The target is a helix-turn-helix transcriptional regulator from Mammaliicoccus.

Target sequence: MEIYKYICYELRLIRKDKKLTLADVSNDVDISVPYLGTIERGDKKTTGLMVVLNLAKYYDVDFKDLVRNAELRMEIEKTLEE

Starting minibinder: NNNDEESEEELKKKKKKILEKWFDEVAEEVVEDMSDKYDKKKLRKELKRDRRFYIRMGLIAMMAGEVFTKKDSKNMIKILIDN

Structure prediction before any mutation:
Amino acid sequence: MEIYKYICYELRLIRKDKKLTLADVSNDVDISVPYLGTIERGDKKTTGLMVVLNLAKYYDVDFKDLVRNAELRMEIEKTLEE
Amino acid sequence: NNNDEESEEELKKKKKKILEKWFDEVAEEVVEDMSDKYDKKKLRKELKRDRRFYIRMGLIAMMAGEVFTKKDSKNMIKILIDN
């Protein structure tokens, strides 16, 4: 499930680029700070696609672009490991 | 066990067929549900353009172990149209 983790990581990068804290986002999207943290690390095994989509909408980011960026990052990391 | 080796590939194919069926069943429902906000002709064009993407996202969710239903498929499409 590699691409899903990269999608979650892209959400973290977007949040940081907008200079938003976990608390800022958690309050606006009505989820807990710890839950948002686990989503962004990609280590919550049951992270829902709907939550990911709602976060992308909250950030006003085109989800297809987000997925493309995740795919590119995954490919870059795969190349560097060779 | 050869029977236990029903491949992950066969499971993906089954799940993809389910997702394709669901998309085809809900596409017009999405158009009608959102027609007060968006032009129907534009919605149908966008849904046709992005069909592969919607099915791919549902497959990603299912293969990650998520319980992903027909209702989730419809809701995902609506969220993405509003994005």

Every structure and change in binding here comes from prediction, not measurement.

The first variant makes the binder substitutions K12->E, R56->L and S73->A. Of the old residues, only R56 on helix 2 engages the target, through a salt bridge to its E71. The variant ranks worse than the start. The binder shifts: L56 meets target I3, E12 grazes target M1, and R52 takes over the bridge. Other contacts are traded too, including a lost hydrogen bond to target L49, so the cause is unclear.

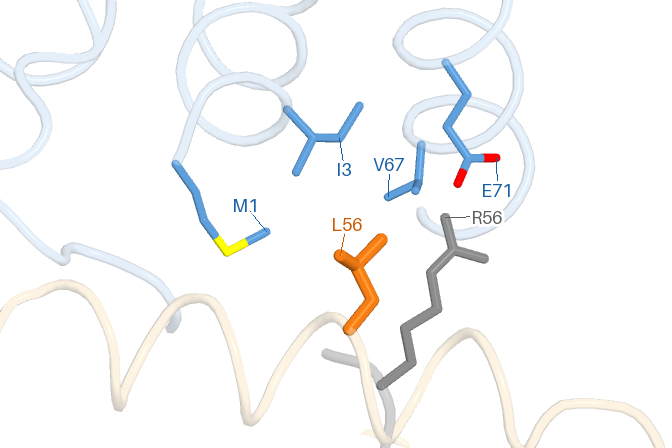
R56->L near target I3 and E71, with the old side chain gray, the new one orange and target residues blue. The close-ups each come from a single predicted structure, whose polar contacts are dashed; the text goes by what most predictions agree on, which may be fewer bonds.

Again from the start come R49->Q, D50->E and I60->V. R49 sits near the like-charged target K64, D50 pairs with that lysine, and I60 rests against target I3 and Y4. The ranking is essentially unchanged. E50 and V60 preserve their predecessors' contacts, and removing the apparent repulsion brings no evident benefit in this combination.

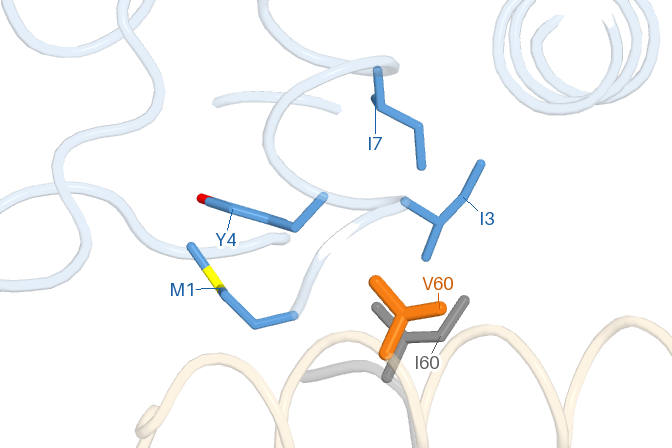
I60->V beside target M1, I3, Y4 and I7.

The starting design next receives R56->L, G58->L, A64->S and F68->K. R56 bridges to target E71, G58 has no steady partner, A64 touches target M1, and loop residue F68 covers target L49 and M50. The predicted gain is large, making this the best design so far. In a shifted pose, L56 meets target I3, M57 reaches target L49, and binder E46 and R52 bridge to target K64 and E71. S64 touches only lightly, and L58 and K68 make no lasting contact. The benefit may come from reseating helix 2, though no single substitution can be credited.

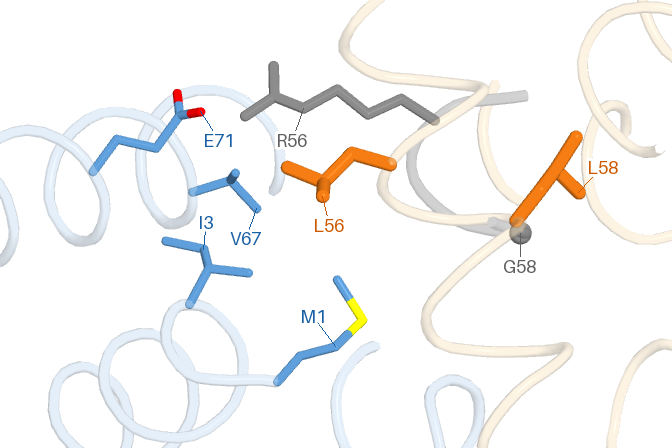
R56->L and G58->L, with target M1, I3, V67 and E71.

On this new background come M63->F, E66->Q and L80->K. M63 grazes target M1, loop residue E66 hydrogen-bonds to the backbone of target L49 and M50, and L80 on helix 3 lies against target L53 and F63. The variant ranks far lower, with no reliable placement on the target. Burying lysine in a hydrophobic patch is probably costly, and glutamine may hold the backbone less well than a carboxylate.

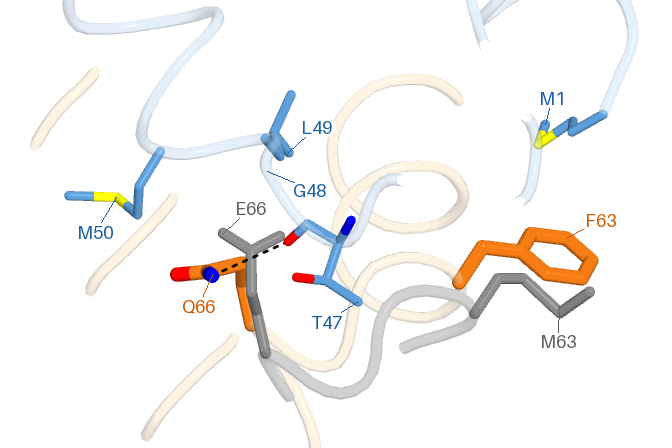
E66->Q and M63->F near target M1, G48, L49 and M50.

Another variant combines D24->N, R51->E, Y54->F and L56->A. The first two positions lack steady target contacts, while Y54 brushes target K64 and L56 leans on target I3. A large predicted loss follows, and the pose becomes uncertain. Alanine may be too short to cover I3, although the other substitutions could disturb the binder itself.

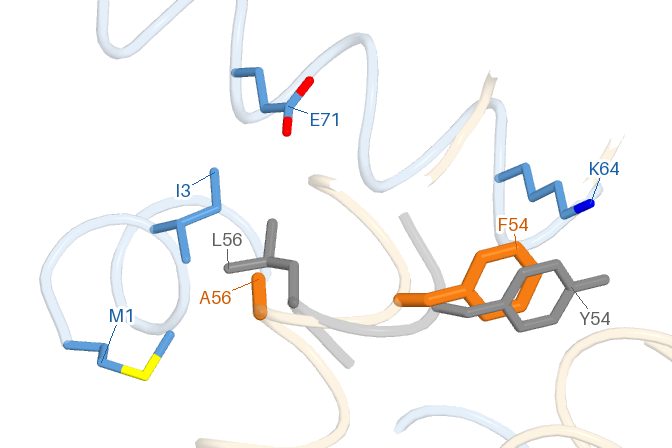
L56->A and Y54->F, with target I3 and K64.

Consider E8->W, L59->I, I60->L and I79->V. E8 has no steady partner, L59 touches target M1, I60 spans target M1, Y4 and L49, and I79 meets target M50. The modelled interaction gets much weaker. W8 reaches M1 and V79 keeps M50, but I59 loses contact and L60 retains only M1. Binder A61 also leaves L49. Since leucine and isoleucine are isomers, branching may matter here as much as hydrophobicity.

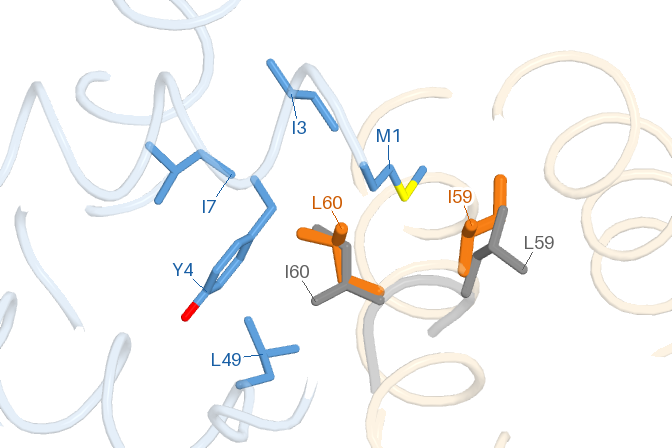
I60->L and L59->I beside target M1, Y4 and L49.

M57->Y, I60->W and I79->L alter three hydrophobic contacts: M57 with target L49, F63 and V67, I60 with target M1, Y4 and L49, and I79 with target M50. This ranks far worse. W60 reaches target I7 and V52 and hydrogen-bonds to the target's T47 backbone, but Y57 gives up L49, and binder F53 loses target F63 and K64. The larger rings plausibly lever helix 2 out of position.

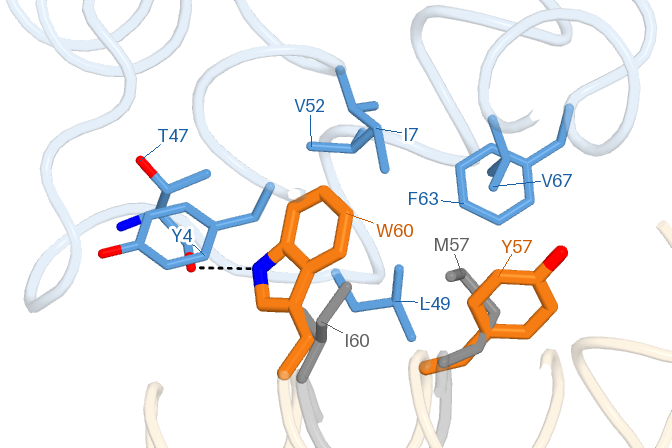
I60->W and M57->Y among target Y4, I7, T47, L49, V52, F63 and V67.

Next are Y54->E, L80->I and N83->F. Y54 skims target K64, while L80 and the terminal N83 both touch target L53, with L80 also reaching target F63. The result is a large predicted loss, without a dependable pose. One possibility is that beta-branched isoleucine fits this helical site less well than leucine.

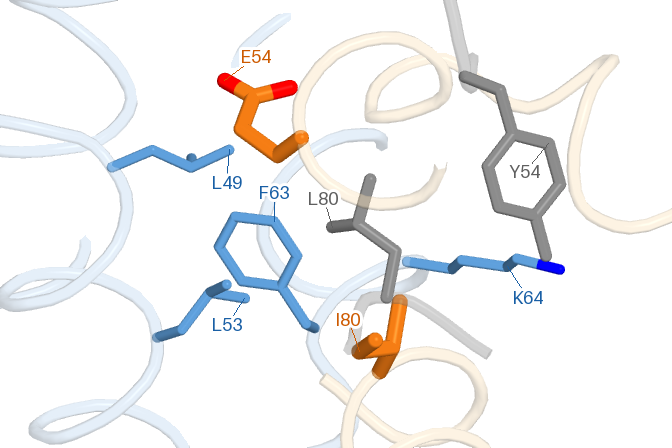
L80->I and Y54->E overlaid on the earlier pose, near target L53, F63 and K64.

In Y54->D, L56->R and S64->I, the old Y54 brushes target K64, L56 contacts target I3, and S64 skirts target T47, G48 and L49. The variant ranks much lower and cannot be placed with confidence. Isoleucine may crowd the target loop, but its effect is not isolated.

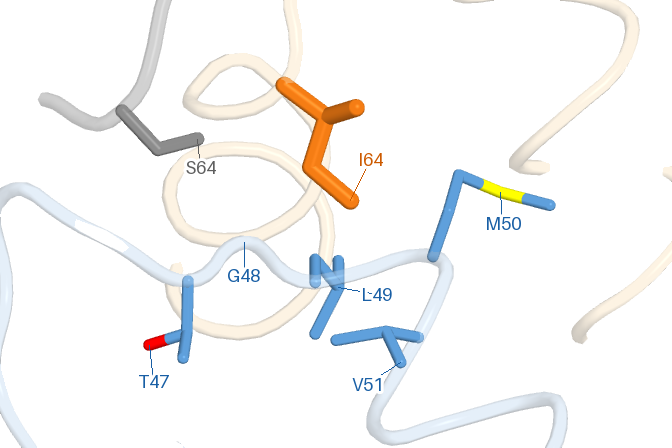
S64->I overlaid on the earlier pose, beside target T47, G48 and L49.

L59->F, I60->T, A61->I and E66->L come together. L59 and I60 share target M1, I60 and A61 share target L49, and E66 holds the target backbone at L49 and M50. The modelled interaction weakens sharply, leaving no clear pose. A leucine side chain cannot accept hydrogen bonds, and position 61 may have little room beyond alanine.

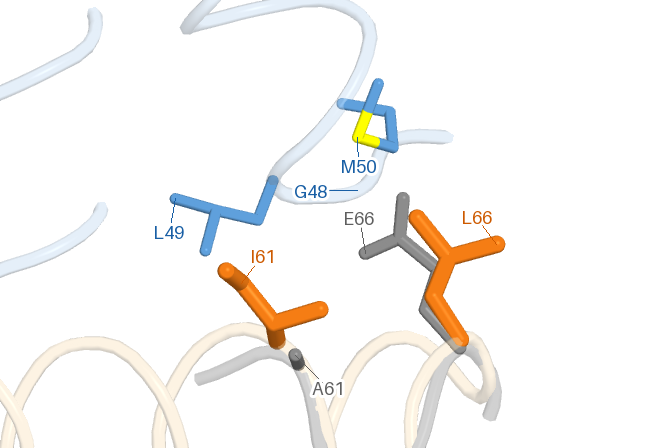
E66->L and A61->I on the earlier pose, with target G48, L49 and M50.

E46->V, D50->A and R52->M replace charges on helix 2, where E46 and D50 pair with target K64 and R52 with target E71. The ranking falls far below the best design so far. No trustworthy complex emerges, which suggests that these salt bridges collectively help position the helix.

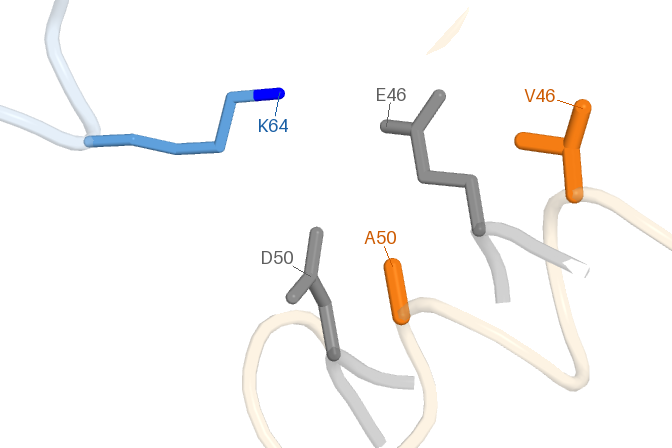
D50->A and E46->V beside target K64.

Now take F53->Q, I60->F, E66->I and I79->Y. F53 lies across target F63, K64 and V67, I60 contacts target M1, Y4 and L49, and E66 and I79 both meet target M50. The predicted loss is large and the binding geometry unresolved. Giving up an aromatic contact and the glutamate's hydrogen bonds, while adding bulk elsewhere, probably spoils the fit.

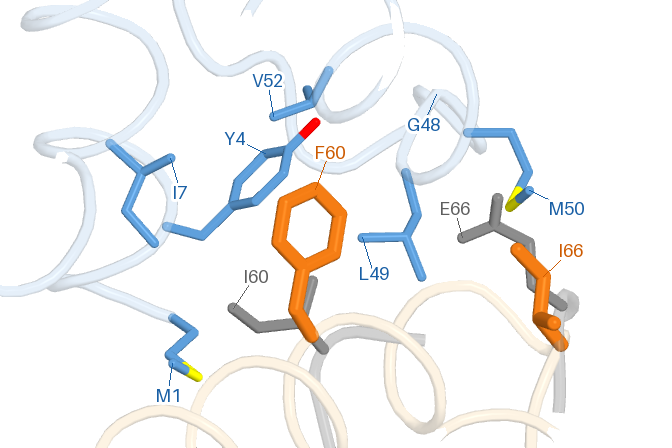
I60->F and E66->I near target Y4, L49 and M50.

A further variant carries E8->I, F53->L, M63->Y and I79->Q. E8 lacks a steady contact, F53 covers target F63, K64 and V67, M63 grazes target M1, and I79 touches target M50. It ranks lower. Y63 settles against M1 and Q79 keeps M50, but L53 misses F63, and binder D50 switches its bridge from target K64 to R68. Leucine may fill the phenylalanine's site incompletely.

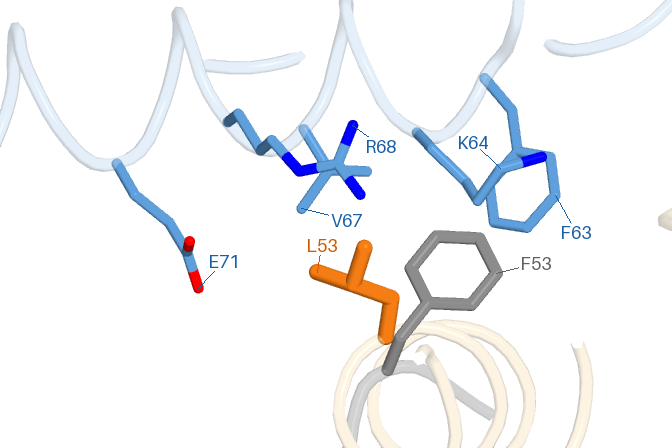
F53->L with target F63, K64, V67 and R68.

With K12->G, E46->D, M57->V and M76->W, the old K12 grazes target M1, E46 pairs with target K64, M57 spans target L49, F63 and V67, and M76 touches target L49 and M50. The modelled interaction gets weaker. W76 adds target L53, but D46 loses the bridge and V57 keeps only F63. The shorter side chains seem to lack the necessary reach.

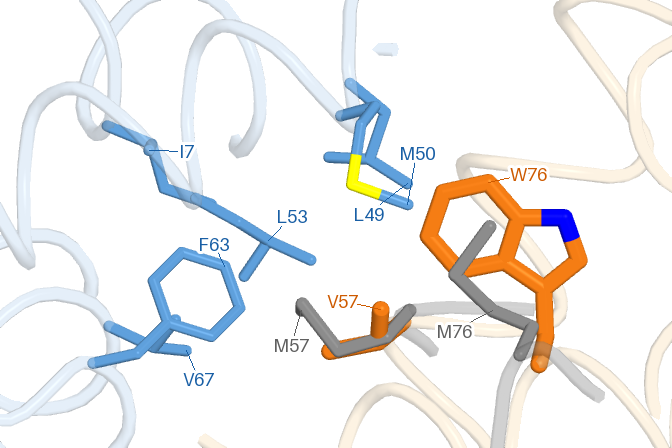
M76->W and M57->V among target L49, M50, L53, F63 and V67.

D50->P, L56->Q and L80->S replace the partners of target K64, of target I3, and of target L53 and F63, respectively. This variant ranks far worse, with no credible pose. Proline probably disrupts helix 2, and the two polar side chains are likely poor matches for hydrophobic surfaces.

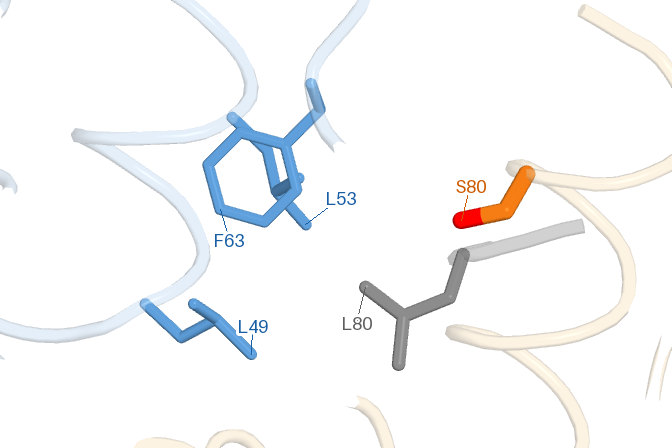
L80->S overlaid on the earlier pose, near target L49, L53 and F63.

Then come K12->R, I60->D, S64->D and L80->A. K12 skims target M1 and S64 the target loop around G48, while I60 contacts target M1, Y4 and L49, and L80 target L53 and F63. A large predicted loss results, and the placement is unreliable. Aspartate at 60 would put a charge among nonpolar groups, and alanine at 80 may leave a gap.

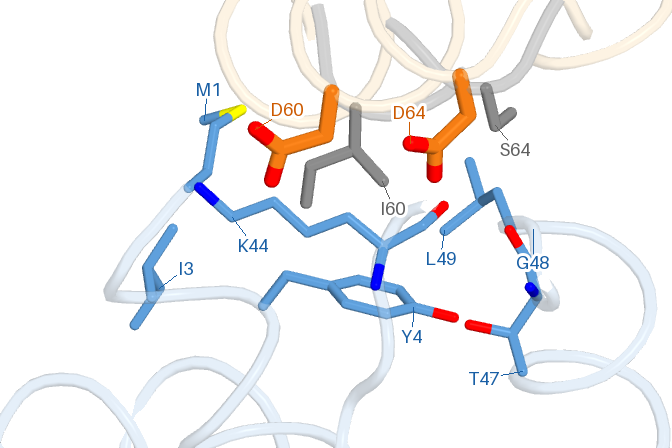
I60->D and S64->D on the earlier pose, with target M1, Y4, T47, G48 and L49.

The next combination is K12->E, K15->N and S73->A. K12 on helix 1 grazes target M1, and the other two have no steady target contact. The variant ranks better and is carried forward. E12 now rests against M1 and hydrogen-bonds to its backbone, while N15 and A73 remain unengaged. A carboxylate may suit the start of the target chain, though its effect is not isolated.

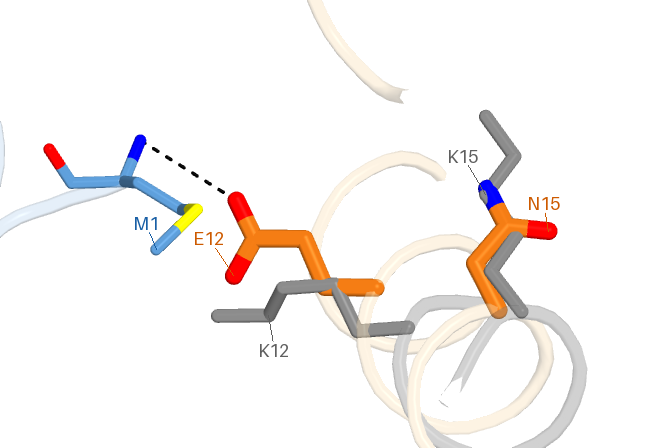
K12->E and K15->N, with target M1.

This is the best design overall, ranking far higher than the start. It carries K12->E, K15->N, R56->L, G58->L, A64->S, F68->K and S73->A. These include all three substitutions of the lower-ranking first variant, so their value appears to depend on the surrounding sequence.

Final sequence: NNNDEESEEELEKKNKKILEKWFDEVAEEVVEDMSDKYDKKKLRKELKRDRRFYILMLLIAMMSGEVKTKKDAKNMIKILIDN

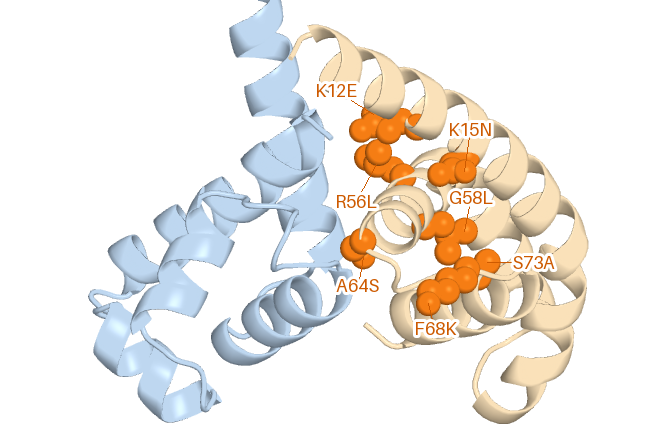
The final complex, with the target pale blue, the binder pale orange and side chains that differ from the start as orange spheres.

The predictions favor a closely fitted hydrophobic face on binder helix 2: aromatic F53 and long, flexible M57 over target F63 and V67, L56 against target I3, L59 and I60 at target M1, and small A61 against target L49. On helix 3, M76, I79 and L80 extend this face over target L49, M50 and L53. Around it, they favor acidic binder residues at 46 and 50 for target K64, arginine at 52 for target E71, and glutamates at 66 and probably 12 for the target backbone. Although substitutions come in groups, the pattern argues against large rings at 57 and 60, charge at 60 or 80, shortened hydrophobic contacts, and nonpolar replacements for the charged anchors.